The surface this binder covers on phosphoglycolate phosphatase, an enzyme from Gammaproteobacteria, is built from several helices and neighbouring loops. It mixes leucines and phenylalanines with acidic and basic side chains. The binder is a 121-residue nanobody with three recognition loops, CDR1 to CDR3. Every structure here is a model, and computation, not experiment, decides whether an edit strengthens binding, weakens it or leaves it alone.

Target sequence: MNLSNCSAVFFDLDGTLIDSAKDLHFAVNQMLKDLAMAPTNLENIKNWIGNGTLKLVERALTHTNDNTNPDEITLQKAFNLFSNYYRDCVGEYSTLFPGVKELLVELLKNNTKIACITNKPLEFTEFLLQQNMISQFFSVICAGDNVKHKKPNPWPLIHAAESVNVEIKECIMIGDSQHDIAAAKSAGCQVIAVSYGYNHGQDIRQFNPDFVIDSLTELL

Starting nanobody: QVQLVESGGGLVQAGGSLRLSCAASGFTFFFPSMHWYRQAPGKEREWVAAIYSFFDYTHYADSVKGRFTISRDNAKNTVYLQMNSLKPEDTAVYYCNVKLDWGEDDYYNYWGQGTQVTVSA

In silico complex, binder last:
Amino acid sequence: MNLSNCSAVFFDLDGTLIDSAKDLHFAVNQMLKDLAMAPTNLENIKNWIGNGTLKLVERALTHTNDNTNPDEITLQKAFNLFSNYYRDCVGEYSTLFPGVKELLVELLKNNTKIACITNKPLEFTEFLLQQNMISQFFSVICAGDNVKHKKPNPWPLIHAAESVNVEIKECIMIGDSQHDIAAAKSAGCQVIAVSYGYNHGQDIRQFNPDFVIDSLTELL
Amino acid sequence: QVQLVESGGGLVQAGGSLRLSCAASGFTFFFPSMHWYRQAPGKEREWVAAIYSFFDYTHYADSVKGRFTISRDNAKNTVYLQMNSLKPEDTAVYYCNVKLDWGEDDYYNYWGQGTQVTVSA
């Protein structure tokens, strides 16, 4: 398959472009340490990513406390601790997945519009894109806190298409989770799922993407 | 409990200026973002501006860029919206908003009661 016939490509960030689980793992374990709770492993972090950082923190607290959900006060304290640690370590352990920069260069060469569609906060999204020297490729960034609705709602995809003046049916979403697939289907946009990302330990194929690839290099 | 209180609204002539304030209490300052929204009669609430906590980013809706400035005073737990070159289409109730969950799910998405801004021709 190739992208030569599409007008825009939309990318998820975490688990699609950037392998960011290690940064989140470090910040979660520092938070847990401050709360006198046992650390968690990286595989748990990968299973909890994708629904925003507040949900990640909630899942970490729940798991380390015999699957007991935290009260609101505890959750807010933990989230503040996590957020400060994450600010200090974001980008430190994360890397681009194979083929990311090569694909972005090819898309730009072909005048294909590029957007980032993530539930991650804008501030961290922009920082990570800049640190990995890929920010210049993105005409639009739809982040968790600058959108009217986040994935799996189709709004960010429709908004991105409007912002670059293309029809949604001429767009392809590339993501790693069921939320990416749901957003794309609701928007009327094709979706390519990557198999290497973070989908809560579930096979991405069972969510019926239009295509599944094992590496972005398959699109070169 | 969490409380957001807007002030500074009022009636102003087109071309005039207003400064809105949002005083925040009952929670910590480690919110990733603070926002202004507005809602004109009979219309959906629309996003106006945001200020972000970690890297001092500010963002604006296209309709207000160059005319509105969002700022924050962490010592006073207060966010401001300086509104210059006001137009009749800026007439709305302006709401302060603080987000923890960064999306439409409002579990920790706090709103103030709003302050009316009316811009006459």
């Amino acid at each position: 398959m190739n992208l030569s016939n599409c007008s825009a490509v939309f990318f998820d960030l975490d688990g699609t472009l950037i392998d960011s689980a290690k940064d989140l793992h470090f910040a979660v374990n520092q938070m847990l340490k401050d709360l006198a709770m046992a650390p968690t492993n990286l595989e748990n972090i990968k299973n909890w990513i994708g629904n925003g950082t507040l949900k990640l923190v909630e899942r970490a607290l729940t798991h380390t406390n015999d699957n007991t959900n935290p009260d609101e006060i505890t959750l807010q304290k933990a989230f503040n601790l996590f957020s400060n640690y994450y600010r200090d370590c974001v980008g430190e352990y994360s890397t681009l997945f194979p083929g990311v920069k090569e694909l972005l260069v090819e898309l730009l060469k072909n005048n294909t519009k590029i957007a980032c569609i993530t539930n991650k906060p804008l501030e961290f999204t922009e920082f990570l894109l800049q640190q990995n020297m890929i920010s210049q490729f993105f005409s639009v960034i739809c982040a968790g806190d600058n959108v009217k609705h986040k994935k799996p709602n189709p709004w960010p995809l429709i908004h991105a298409a409007e912002s670059v003046n293309v029809e949604i049916k001429e767009c392809i979403m590339i993501g790693d989770s069921q939320h990416d697939i749901a957003a794309a289907k609701s928007a009327g946009c094709q979706v390519i799922a990557v198999s290497y990302g973070y989908n809560h330990g579930q096979d991405i194929r069972q969510f019926n993407p239009d295509f599944v690839i094992d590496s972005l290099t398959e699109l070169l | 409990q969490v409380q957001l209180v807007e002030s500074g609204g009022g009636l102003v002539q087109a071309g005039g200026s207003l400064r809105l304030s949002c005083a925040a209490s009952g929670f910590t300052f480690f919110f990733p973002s603070m926002h202004w929204y507005r809602q004109a009669p009979g219309k959906e609430r629309e996003w106006v501006a945001a200020i972000y906590s970690f890297f001092d980013y500010t963002h604006y809706a296209d309709s207000v860029k160059g005319r509105f400035t969002i700022s924050r005073d962490n010592a006073k737990n207060t966010v401001y919206l300086q509104m210059n070159s006001l137009k009749p289409e800026d007439t709305a109730v302006y709401y302060c908003n603080v987000k923890l969950d960064w999306g439409e799910d409002d579990y920790y998405n706090y709103w103030g009661q709003g302050t009316q801004v009316t811009v006459s021709a």

Numbering runs sequentially along each chain, not by an antibody scheme. Edits are always in the nanobody, and each step is compared with the baseline, the best design up to that point.

We begin with Pro32Glu in CDR1, where the proline only grazes the target's Phe79. The edit is expected to reduce affinity, and no reliable binding pose emerges. Proline may help hold the loop in shape, and a charge may sit poorly beside an aromatic ring. The starting design remains the baseline.

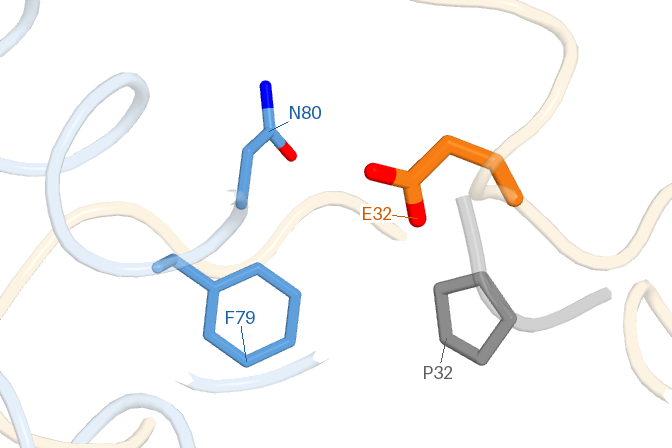
Pro32Glu overlaid on the earlier pose near target Phe79 and Asn80, with the old side chain gray, the new one orange and target residues blue. Here and below, any dashes link polar atoms that lie close in one sampled model; the description keeps to bonds found in a majority of the models.

The second step pairs Phe54Leu in CDR2 with Tyr108Ile in CDR3. Phe54 rests against the target's Ser83, Arg87, Glu123 and Phe124, with backbone hydrogen bonds to Arg87 and Glu123, while Tyr108 lies on target Leu54, Glu72 and Leu75. Together the edits are expected to reduce affinity, and both are dropped. The model cannot place this variant with confidence, and this step alone cannot say which lost ring matters.

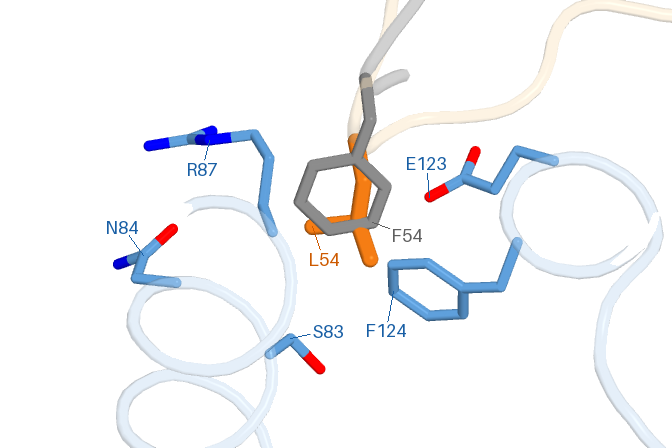
Phe54Leu with target Ser83, Asn84, Arg87, Glu123 and Phe124.

Next comes Ser33Lys, at a CDR1 serine in faint contact with the target's Asp145. Predicted affinity falls, so the serine stays. Lysine beside aspartate suggests a salt bridge, but no trustworthy pose is found. Perhaps there is too little room for so long a side chain.

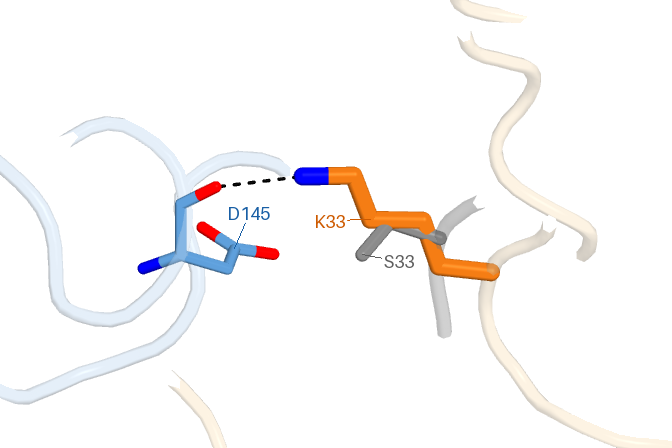
Ser33Lys beside target Asp145.

Now Tyr108Ile is made alone, removing the ring that lies on target Leu54, Glu72 and Leu75. This is expected to enhance affinity, and the variant becomes the baseline. Ile108 has no stable contact, but the pose shifts. In CDR3, Trp102 leaves target Phe79 and meets Glu72, while Asp106 and Tyr107 reach target His149 and Gly144. The tyrosine may have obstructed this arrangement. The result also casts suspicion on Phe54Leu in the second step.

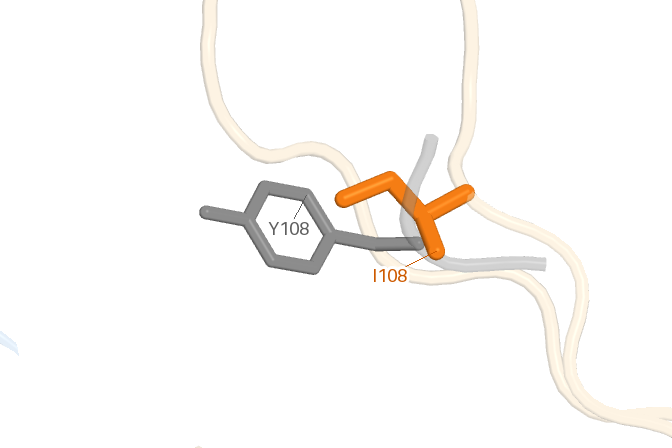
Tyr108Ile, with the old binder overlaid on the new pose and no target residue near enough to draw.

Trp102Arg replaces the CDR3 tryptophan that now leans on the target's Glu72. An enhancement in affinity is expected, and the edit is carried forward. Arg102 forms a salt bridge with Glu72, probably a better partner for a carboxylate than an indole ring. Elsewhere, the binder's Phe30 gains contact with target Ser83, and Asp101 with target Lys150.

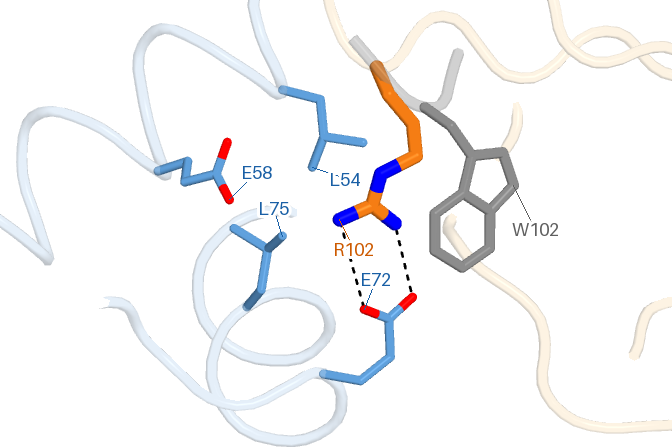
Trp102Arg with target Leu54, Glu58, Glu72 and Leu75.

Phe54Tyr adds a hydroxyl to the CDR2 ring that sits among target Ser83, Arg87, Glu123 and Phe124. Affinity is expected to stay about the same, and the baseline keeps phenylalanine. Tyrosine trades Arg87 for Pro121 but retains the other contacts, including a backbone hydrogen bond to Glu123. The ring appears to do the work, with little added by the hydroxyl.

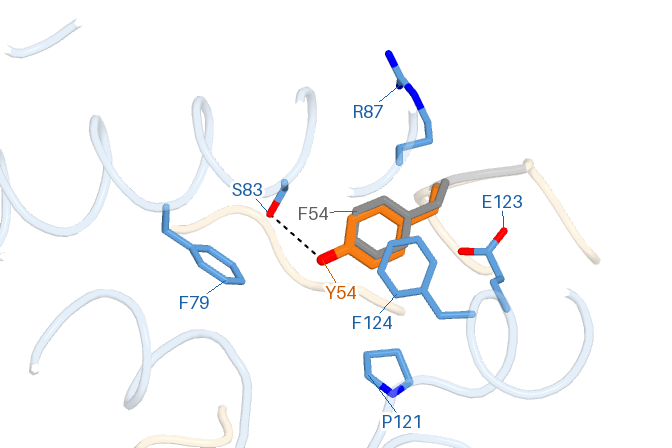
Phe54Tyr with target Phe79, Ser83, Arg87, Pro121, Glu123 and Phe124.

Phe30Gly removes a CDR1 side chain that packs against the target's Phe79 and Ser83. The change is expected to reduce affinity and is set aside. Glycine only brushes target Gln76, Phe79 and Asn80, so in this baseline the lost packing seems to go unreplaced.

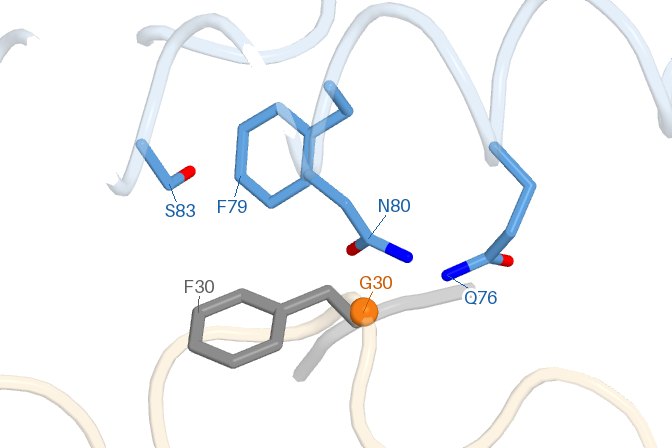
Phe30Gly with target Gln76, Phe79, Asn80 and Ser83.

Two CDR3 edits follow, Gly103Tyr and Asp105Lys. The glycine lightly touches target Asn51, Lys55 and Lys150, and the aspartate skims Lys150, Lys151 and Pro152. Lower affinity is expected for the pair, and neither is kept. Tyr103 does reach target Glu58, Glu72 and Leu75, and the backbone of Lys105 hydrogen-bonds to Lys150. However, the binder's Phe29 loses target Leu54 and Leu75, and Phe30 loses Ser83. The gains in CDR3 may come at the expense of CDR1, though neither edit can be singled out.

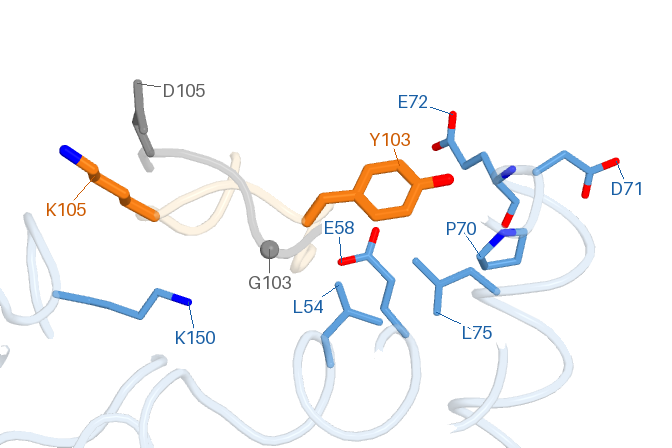
Gly103Tyr and Asp105Lys, with the old binder overlaid on the new pose, near target Leu54, Glu58, Glu72, Leu75 and Lys150.

Asp105Glu lengthens that same aspartate, still at the fringe of target Lys150 to Pro152, by one carbon. It is expected to enhance affinity and joins the baseline. Glu105 makes a backbone-to-backbone hydrogen bond with Lys150, lies against Pro152 and Asn153, and hydrogen-bonds to Asn153. No salt bridge appears, so the benefit plausibly comes from a closer fit to this target loop.

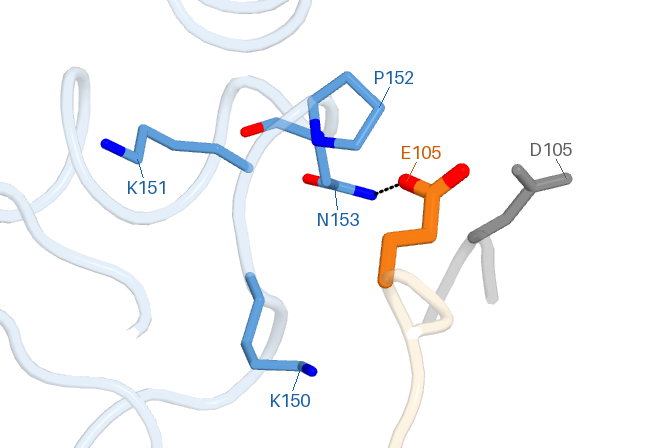
Asp105Glu with target Lys150, Lys151, Pro152 and Asn153.

Phe30Gly returns on this newer baseline, where Phe30 touches target Ser83 and makes a backbone hydrogen bond to Asn80, but no longer packs on Phe79. Here the edit is expected to enhance affinity, and it is retained. Gly30 itself hardly contacts Phe79, yet the binder's Phe29 and Phe31 both settle onto that ring, and Phe31 also reaches target Thr53. Glycine probably frees the loop to seat its neighbours. The same edit can thus have opposite predicted effects as its surroundings change.

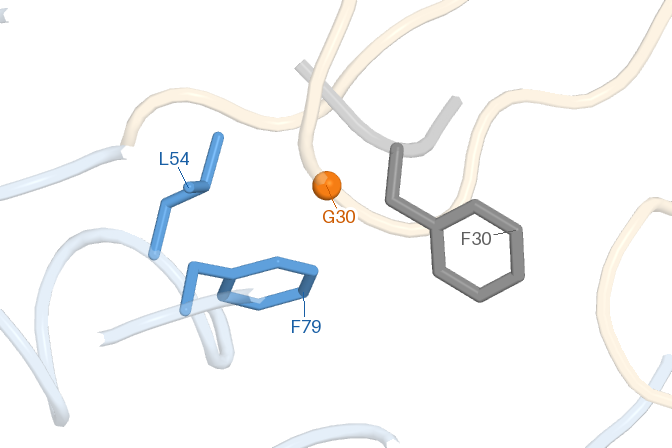
Phe30Gly near target Leu54 and Phe79, with the old binder overlaid on the new pose.

Phe31Met alters one of those neighbours, a ring surrounded by target Thr53, Phe79, Phe82, Ser83, Tyr86 and Phe124. A large reduction in affinity is expected, so Phe31 stays. Methionine holds no steady contact, and the binder's Ser33 and Phe54 lose hydrogen bonds to target Asp145 and Arg87, respectively. This aromatic pocket seems to need a flat, rigid ring, and hydrophobicity alone is apparently not enough.

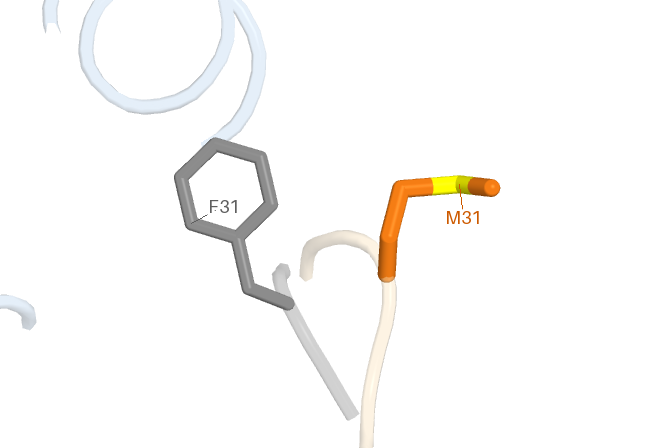
Phe31Met, with the old binder overlaid on the new pose and no target residue close enough to show.

Thr28Ile in CDR1 is then combined with Ser53Asp in CDR2. The threonine has no persistent contact, and the serine just grazes target Arg87 and Glu123. The pair is expected to enhance affinity, and both enter the baseline. Ile28 still has no steady partner, and Asp53 only skims Glu123. These contacts do not explain the gain, and neither edit can claim it alone.

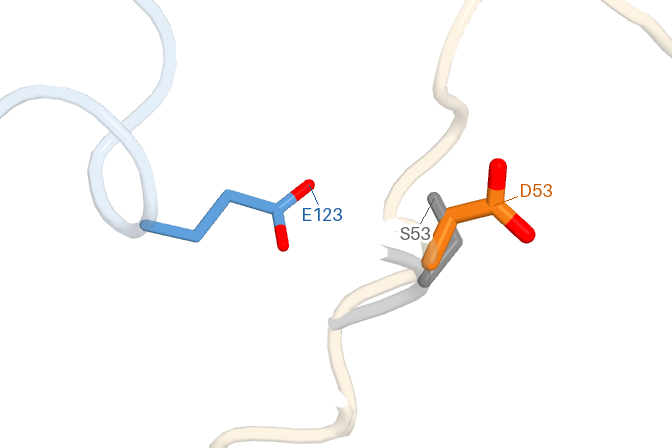
Ser53Asp beside target Glu123.

Glu105Asn shortens and neutralizes a CDR3 residue that by now only brushes the target's Lys150. Expected affinity is essentially unchanged, and glutamate remains. Asparagine makes the same faint contact, suggesting that the charge here matters little in the current pose.

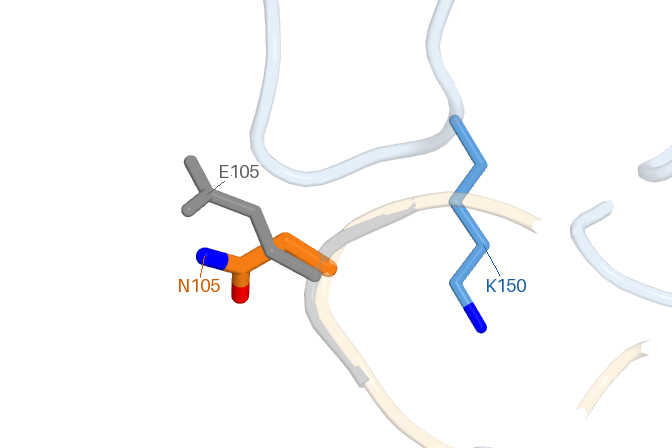
Glu105Asn beside target Lys150.

Phe29Ser in CDR1 comes together with Arg102Trp in CDR3. Phe29 covers target Leu54, Leu75, Gln76 and Phe79, while Arg102 rests on Leu54 and forms the salt bridge to Glu72. The combination is expected to reduce affinity sharply and is discarded. No dependable pose remains. Earlier baselines accommodated Trp102, which hints that losing Phe29 matters, but hydrophobic packing and a charge pair vanish at once and their effects cannot be separated.

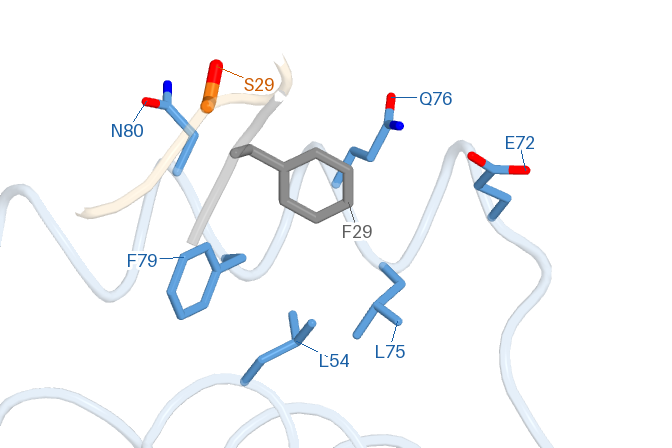
Phe29Ser with target Leu54, Glu72, Leu75, Gln76, Phe79 and Asn80.

Tyr107Ile replaces a CDR3 tyrosine that lies on target Gly144, Asp145 and Lys150 and hydrogen-bonds to the backbone of Asn119. Weaker affinity is expected, and the tyrosine is kept. Isoleucine scarcely reaches Gly144 and Asp145, and the binder's Ser33 and Lys99 lose their contacts with Asp145. A new salt bridge from Glu104 to target Lys55 apparently cannot make up for the missing ring and hydroxyl.

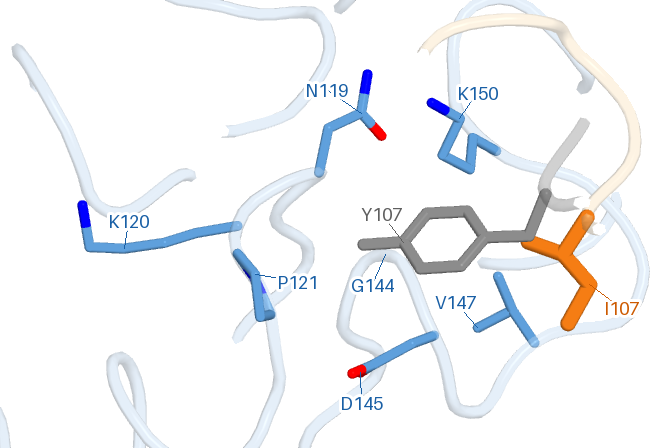
Tyr107Ile with target Asn119, Lys120, Pro121, Gly144, Asp145, Val147 and Lys150.

Phe54Val shrinks the CDR2 ring, which now packs against target Tyr86, Arg87, Val90 and Phe124, with backbone hydrogen bonds to Arg87 and Glu123. This is expected to reduce affinity and is not adopted. Valine loses Tyr86, Val90 and the hydrogen bond to Arg87, and the binder's Asp53 ends up near the like-charged Glu123 of the target. Taken with the tyrosine and leucine variants, this suggests a site that prefers an aromatic ring.

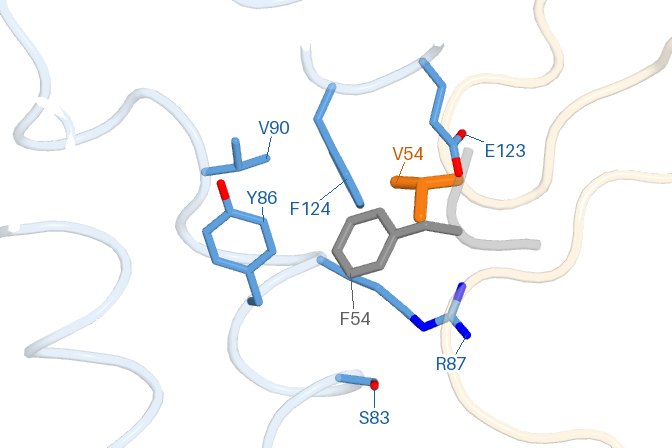
Phe54Val with target Ser83, Tyr86, Arg87, Val90, Glu123 and Phe124.

The best design overall carries Thr28Ile, Phe30Gly, Ser53Asp, Trp102Arg, Asp105Glu and Tyr108Ile. Its interface is modelled with confidence, and its expected affinity is far higher than that of the starting nanobody.

Final nanobody: QVQLVESGGGLVQAGGSLRLSCAASGFIFGFPSMHWYRQAPGKEREWVAAIYDFFDYTHYADSVKGRFTISRDNAKNTVYLQMNSLKPEDTAVYYCNVKLDRGEEDYINYWGQGTQVTVSA

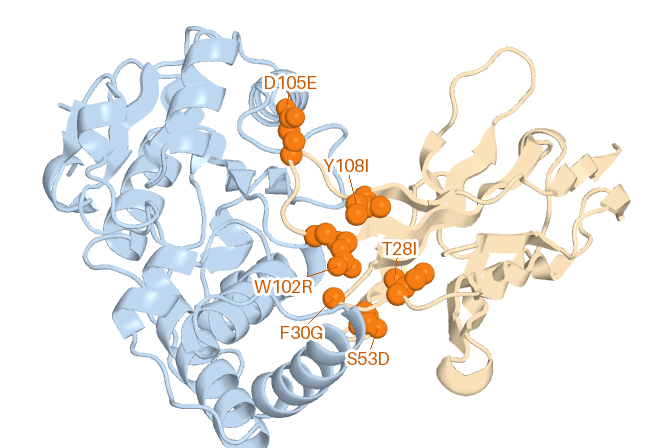
The whole final complex, with the target pale blue, the binder pale orange and side chains that differ from the start as orange spheres.

On the target's helices, the predictions favor aromatic rings. The binder's Phe31 fills the pocket lined by Phe79, Phe82, Tyr86 and Phe124, and Phe29 covers Leu54, Leu75 and Phe79. Phenylalanine or tyrosine suits binder position 54, beside Phe55, which lies on target Val90, Phe124 and Phe127. Around this core, the models favor polar partners: Arg102 for target Glu72, a small Ser33 for Asp145, Asp101 for Lys150, and Tyr107 for the loops bearing Asn119 and Gly144. Glycine at binder position 30 helps only in a context where its neighbours can take over the packing, and position 105 accepts glutamate or asparagine in the later pose.

The predictions argue against aliphatic replacements for the rings at binder positions 31, 54 and 107, against glutamate at 32 or lysine at 33, and against stripping Phe29 and Arg102 together. They also favor isoleucine over tyrosine at 108, where giving up a contact seems to let the rest of the nanobody sit better.